# Minibinder substitutions against a Gcp-like domain-containing protein

The target was a Gcp-like domain-containing protein from the Patescibacteria group.

Target sequence: MKALAILAQDINRLTVGWVEDGGLVRETEFASGPESCLSSIDRFLKEQGRSIDEAEAVLVVNGPGAFTAIRASTTLANAIAFARSIPVHTAENPTRLPLRELVAAGAFRPGNGYAVPVYDRPPHITLPKRV

Starting binder sequence: MSLWLFLVVRGMEEKAEQVDERPPEERVPFLETVKELLSSHFRYAREQAEEEGASPEEIEEIERDGRRLARKIERKIREYES

Folding the sequences together gives this model.
Amino acid sequence: MKALAILAQDINRLTVGWVEDGGLVRETEFASGPESCLSSIDRFLKEQGRSIDEAEAVLVVNGPGAFTAIRASTTLANAIAFARSIPVHTAENPTRLPLRELVAAGAFRPGNGYAVPVYDRPPHITLPKRV
Amino acid sequence: MSLWLFLVVRGMEEKAEQVDERPPEERVPFLETVKELLSSHFRYAREQAEEEGASPEEIEEIERDGRRLARKIERKIREYES
């Protein structure tokens, strides 16, 4: 199975990877914000002579992470998968493992056909707001 | 037609239509994100479609769809902010 992998848990760090048969073939980290996610993915593919048409799935880390980074990356992953009519597989990555370790561990699981974001939130107990 | 251009408009439209499934406090931030992604990625996707030989008519049709989607998103934001 050939898959595009997307990991963006922080606003200015985007990791894009290509996975074949459960193995990470290539990854590149971009200093890209949410607004540049698509162009970074396209550059990644072009530099390898690949097309998004080759992808049979999209793998995305759905969180936890920064609001805008997770929302943008999961929204884009779902949009790509929808446009290609391919599945989205997700992984939660609370310990912030690098993409190669997530792939090696088989952490990406089939979802409901789309990724649901998980955002960085304070621990289960937060101080009440004053007034 | 370039997959990227189709992805930006149609994929983002699908996400915008799912906004009511989100918690109320997340709906406006979500729509703002979709609108921003539509805006920031559309120019790149159009350039890729042109490089792939998409006709001017195909590009114009999708540009109209993108403008319609942007207006739809703006209306939904106003509805939720009221």

All structures and outcomes here were predicted computationally, and none was measured.

## Step 1: V8L/S39T

The predicted effect of V8L/S39T was negative, and the starting design was kept. Binder V8, in helix 1, had grazed target L38, while binder S39, in helix 2, had no stable contact. The variant could not be placed reliably on the target, so there were no new contacts to explain the decline.

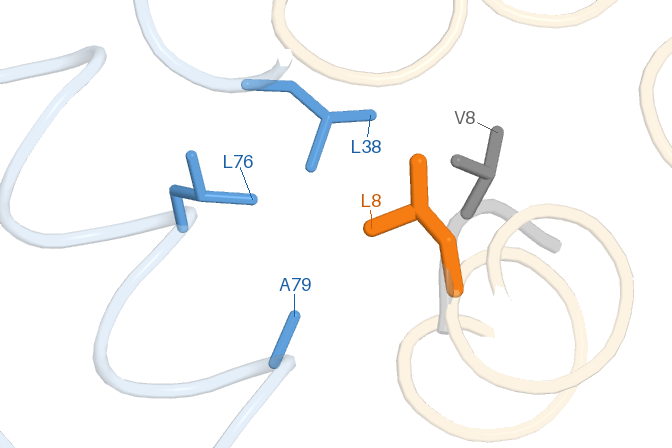
V8L near target L38, L76 and A79, with the old side chain in gray, the new one in orange and target residues in blue. Each close-up shows one of several predicted models, with close polar atoms joined by dashes; the text goes by what most predictions agree on, which may be fewer bonds.

## Step 2: L7R/E36I/S39T

With L7R/E36I/S39T, computed binding went up, making this the best design so far. Binder L7 had rested against target A79, I80 and A83, whereas R7 only brushed A83, and the binder shifted position. In helix 2, E36 had made no lasting contact, but I36 lay against target E35. Removing a negative charge beside that glutamate may have helped, although the shift made credit hard to assign. Binder T39, like the serine before it, had no stable partner.

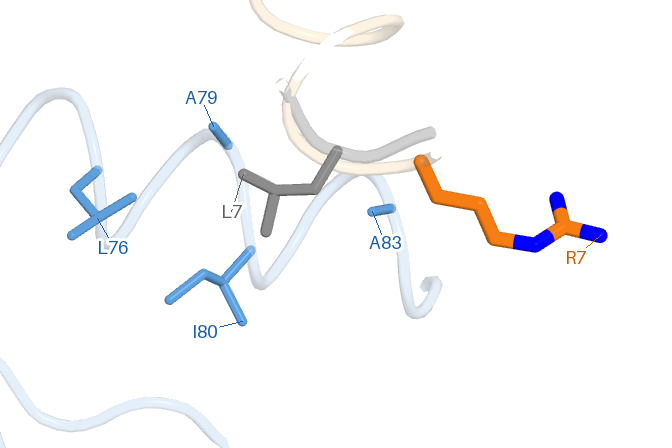
L7R with target L76, A79, I80 and A83.

## Step 3: G11F/E57A/I59V

Computed binding went down with G11F/E57A/I59V, which was discarded. Binder G11, in helix 1, had no regular contact, while F11 reached target N78, A79 and F82. Binder R7 also settled against target A83. Positions 57 and 59, in helix 3, stayed off the interface. The added contacts did not explain the loss, and a cost within the binder's own fold remained possible.

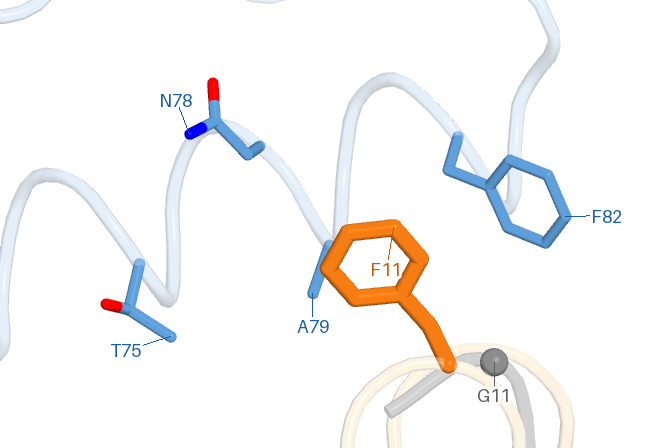
G11F with target T75, N78, A79 and F82.

## Step 4: L5M/F30P

L5M/F30P had a strongly negative predicted effect and was dropped. Binder L5 had lain against target L38 and D42, and binder F30 had lightly touched target R71 and T75. No dependable binding arrangement emerged afterwards. Proline lacks a backbone amide hydrogen and may have disturbed helix 2, but its effect was not separated from that of L5M.

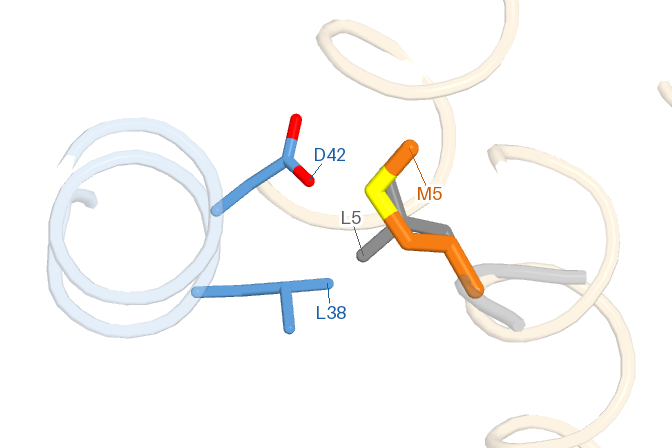
L5M beside target L38 and D42.

## Step 5: M12Y/K15Q

The predicted effect of M12Y/K15Q, both in helix 1, was positive, and the pair was carried forward. Binder M12 had contacted target A79, and the broader Y12 covered L76 as well. Binder K15 had been without a steady partner. Q15 nestled against target T75, N78 and Y114, hydrogen bonding to the T75 backbone and to N78. An aromatic ring over nonpolar residues and an amide beside polar groups were both plausible contributors. Elsewhere, binder R10, E26 and I36 gained contact with target F82, Y119 and P34, respectively.

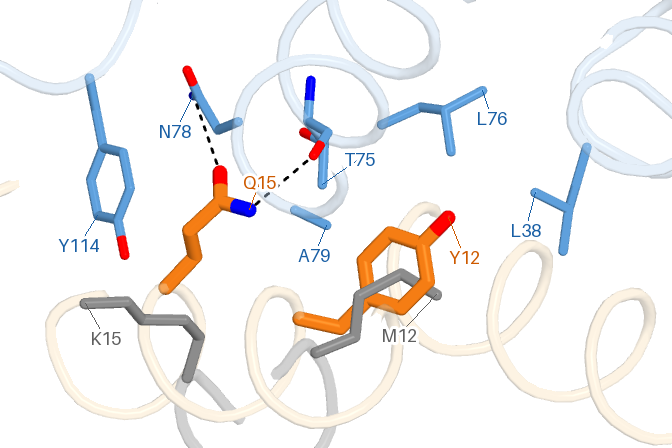
M12Y/K15Q with target L38, T75, L76, N78, A79 and Y114.

## Step 6: S2K

S2K left computed binding essentially unchanged and was not adopted. Neither serine nor lysine engaged the target from this loop at the binder's N-terminus, so the added charge apparently had nothing to act on.

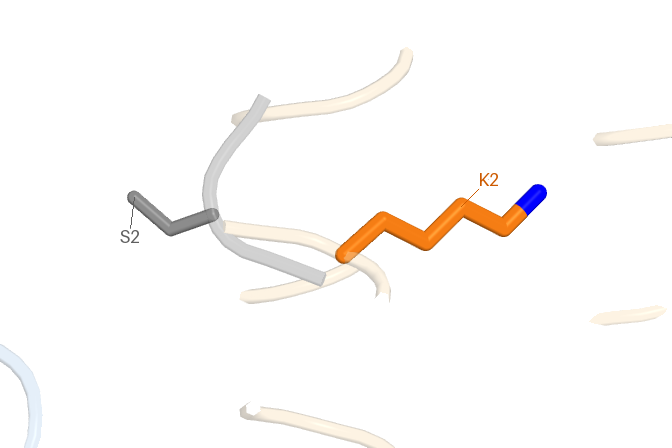
S2K, with the old binder laid onto the new pose and no target residue close enough to draw.

## Step 7: S2W/R22Y/H41M

For S2W/R22Y/H41M the predicted effect was negative, so the step 5 design stayed. Binder W2 remained off the target. Loop residue R22 had skimmed target P117, whereas Y22 leaned on target Y114. In helix 2, M41 touched target L38 as H41 had.

Binder Q15 lost target Y114, perhaps displaced by Y22. Binder I36 lost target P34, and binder L37 exchanged target T75 for A72. A new hydrogen bond from binder Y12 to the target L76 backbone and a salt bridge from binder E52 to target K46 apparently did not compensate.

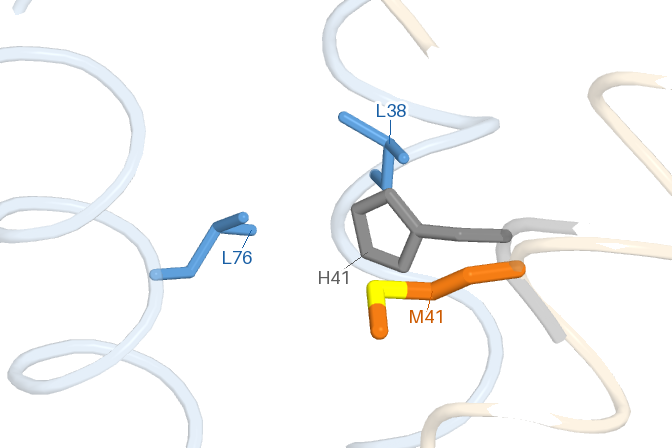
H41M near target L38 and L76.

## Step 8: Q15M/R22I/E26D

Q15M/R22I/E26D sent computed binding down and was set aside. Binder M15 retained target N78 and Y114 but lost T75 and the glutamine's hydrogen bonds, which a methionine side chain could not reproduce. Binder I22 gave up the faint contact with target P117. In helix 2, D26 traded contact with target Y119 for a salt bridge to target R121. Binder W4 gained target I41, while binder R10 and L37 lost target F82 and P34. The missing hydrogen bonds were one possible cause among several.

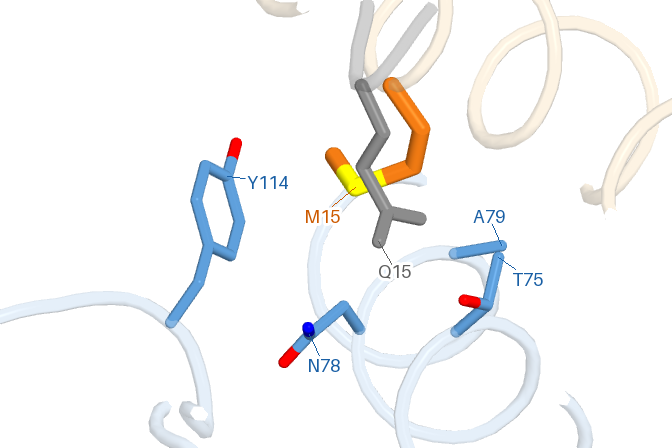
Q15M with target T75, N78, A79 and Y114.

## Step 9: Q15Y/E26D

Computed binding also went down with Q15Y/E26D, leaving the best design so far in place. Binder Y15 kept the glutamine's neighbors and a hydrogen bond to target N78, but not the bond to the T75 backbone. Binder D26 stayed against target Y119, hydrogen bonded to it and formed a salt bridge with target R71. Binder L37 gained target A72, and binder I36 lost target P34. Both replacements of Q15 lacked the backbone bond, but both came with E26D, so either position could have been responsible.

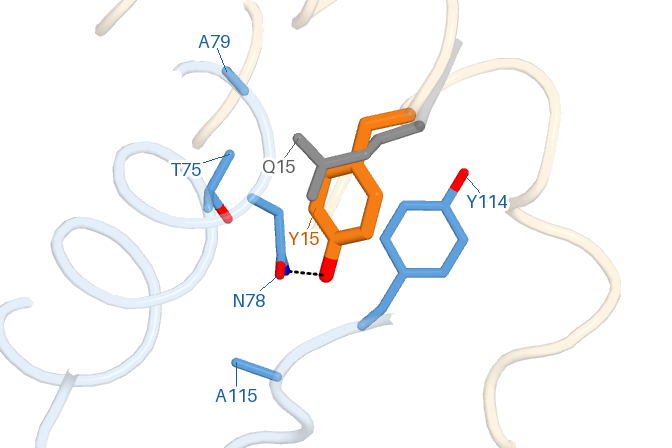
Q15Y with target T75, N78, A79, Y114 and A115.

## Step 10: Y12F/T33E/Y44W

Y12F/T33E/Y44W drove computed binding sharply down and was rejected. Binder F12 touched target T75 and A79 instead of L76 and A79. In helix 2, E33 kept the threonine's contacts with target R71 and A72. Binder Y44 had lain against target S39 and D42 and hydrogen bonded to D42. W44 added target L38 but lost that bond.

In helix 1, W4 and V8 lost target I80, and L5 lost target L38. The tyrosine hydroxyl at position 44 may have helped anchor the binder, though no variant tested this alone.

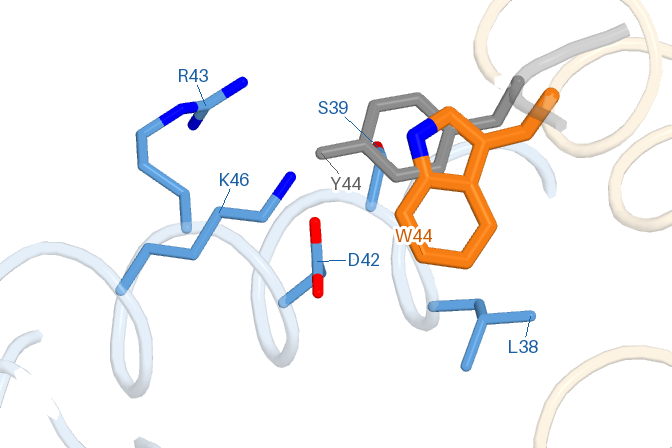
Y44W with target L38, S39, D42, R43 and K46.

## Step 11: G11F/S40G/H41L

G11F/S40G/H41L had a positive predicted effect and became the best design so far. Binder G11 had only grazed target A79 and F82, while F11 spread across N78, A79, F82 and Y114. Binder G40 lost the serine's hydrogen bond to the target E35 backbone and most of its contact there. Binder L41 kept target L38, now as a fully nonpolar partner.

Binder R7 gained a hydrogen bond to the target A83 backbone, and binder L37 and R43 reached target A72 and E35. Binder W4 and V8 lost target I80, and binder R10 lost target F82. G11F had also appeared in the step 3 decline, so any benefit from filling this space seemingly depended on the accompanying residues.

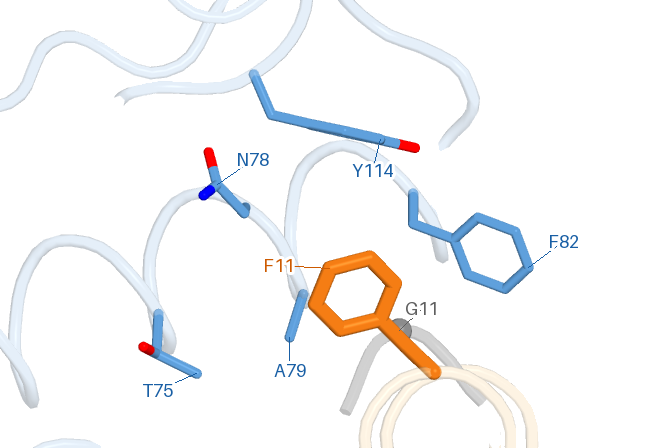
G11F with target T75, N78, A79, F82 and Y114.

## Step 12: E14Q/E25P/I36V

The predicted effect of E14Q/E25P/I36V was about neutral, and none was retained. In helix 1, Q14 brushed target F82 just as E14 had. In helix 2, P25 met target I125, where E25 had no stable contact. Binder V36 preserved the contacts with target P34 and E35, suggesting that either branched nonpolar side chain fitted there.

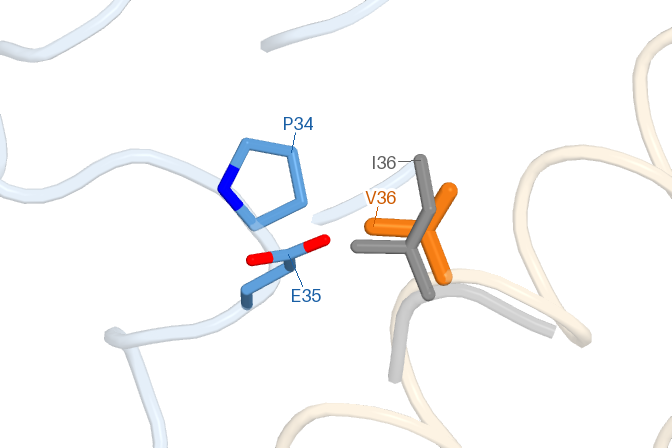
I36V beside target P34 and E35.

## Step 13: E25Q

Computed binding hardly moved with E25Q, so the glutamate was kept. Binder Q25 made only a glancing contact with target H124, where E25 had no steady one. Charge at this peripheral position appeared to matter little.

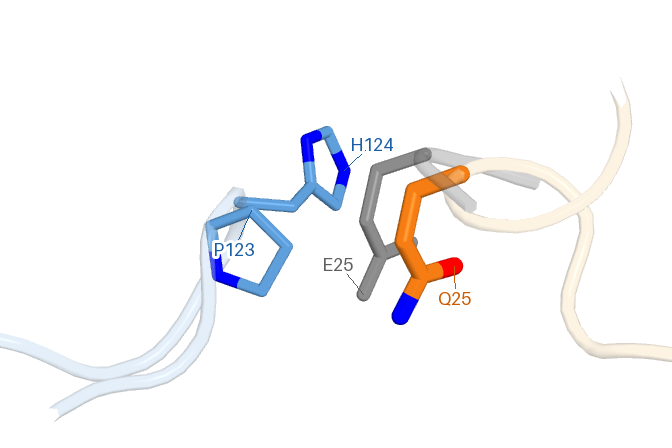
E25Q near target P123 and H124.

## Step 14: E26K

E26K alone had a large negative predicted effect and was discarded. Binder E26 had only skimmed target Y119, and K26 held no stable contact. The binder shifted, with R7 losing target A83 and its backbone hydrogen bond, and V8 losing target A79. Binder S2 and W4 instead hydrogen bonded to target D42, and W4 touched target I41.

The earlier D26 variants had paired with target R71 or R121, so lysine may have been repelled by these arginines. Those variants had also declined, so an acidic residue here did not by itself ensure a gain.

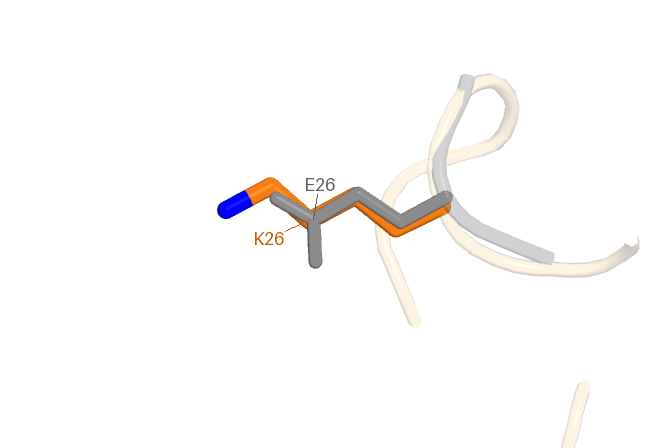
E26K, with the old binder laid onto the new pose and no target residue near enough to draw.

## Step 15: F11Y/T39I/R43K

With F11Y/T39I/R43K, computed binding went down, and the step 11 design stood. Binder Y11 kept target N78, A79 and F82 but lost Y114. Binder T39 had by now come to rest against target E35, which I39 only grazed. Binder R43, in helix 2, had formed a salt bridge with E35, whereas K43 had no lasting contact. Lysine preserved the charge but perhaps lacked the reach and geometry of arginine. Any of these losses could have contributed.

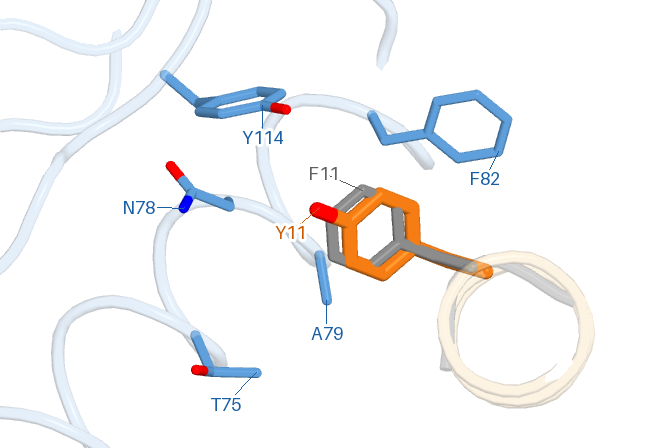
F11Y with target T75, N78, A79, F82 and Y114.

## Step 16: W4F

Computed binding went up with W4F, which was kept. Binder W4, in helix 1, had contacted target L38 and I52. F4 left L38, retained I52 and added I80, A83 and R84. The smaller ring probably seated better in this largely nonpolar patch, and as the only substitution it could be credited with the gain.

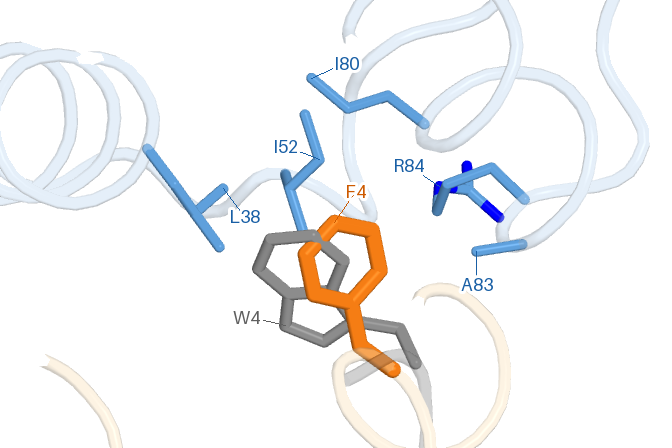
W4F with target L38, I52, I80, A83 and R84.

## The final design

The step 16 design was the best overall, with computed binding far above the start and a confidently predicted interface. It carried W4F/L7R/G11F/M12Y/K15Q/E36I/S39T/S40G/H41L.

Final binder sequence: MSLFLFRVVRFYEEQAEQVDERPPEERVPFLETVKILLTGLFRYAREQAEEEGASPEEIEEIERDGRRLARKIERKIREYES

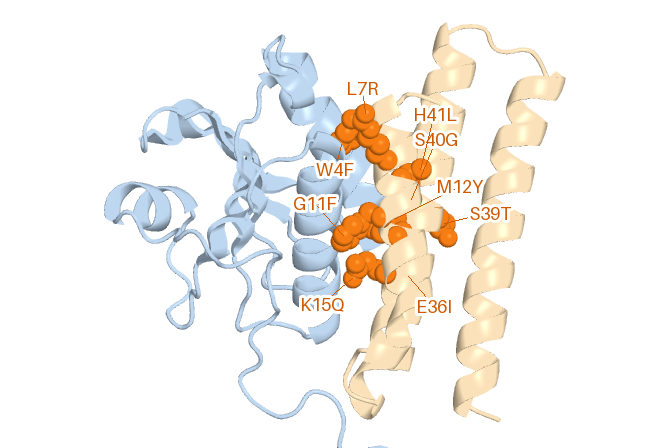
The final complex, with the target in pale blue, the binder in pale orange and side chains that differ from the start as orange spheres.

## What the target wants from a binder

In binder helix 1, the predictions favored phenylalanine over tryptophan at position 4, against target I52, I80, A83 and R84. The best design also placed small nonpolar V8 and aromatic F11 and Y12 around target A79, with R7 hydrogen bonding to the target A83 backbone. Q15 arrived with an improvement but was not among the final design's main contacts.

In helix 2, the favored design set binder F30, T33 and L37 along target R71, A72 and T75. It had a branched nonpolar residue at position 36 against target P34 and E35, and leucine at 41 against target L38. Binder R43 formed a salt bridge with target E35, and binder Y44 hydrogen bonded to target D42. Most of these preferences were inferred from contacts or combined substitutions, while binder positions 2 and 25 appeared tolerant.

The clearest thing to avoid was lysine at binder position 26. Less certainly, the predictions disfavored combinations that put proline at 30, tryptophan at 44 or lysine at 43, or that replaced Q15 alongside E26D.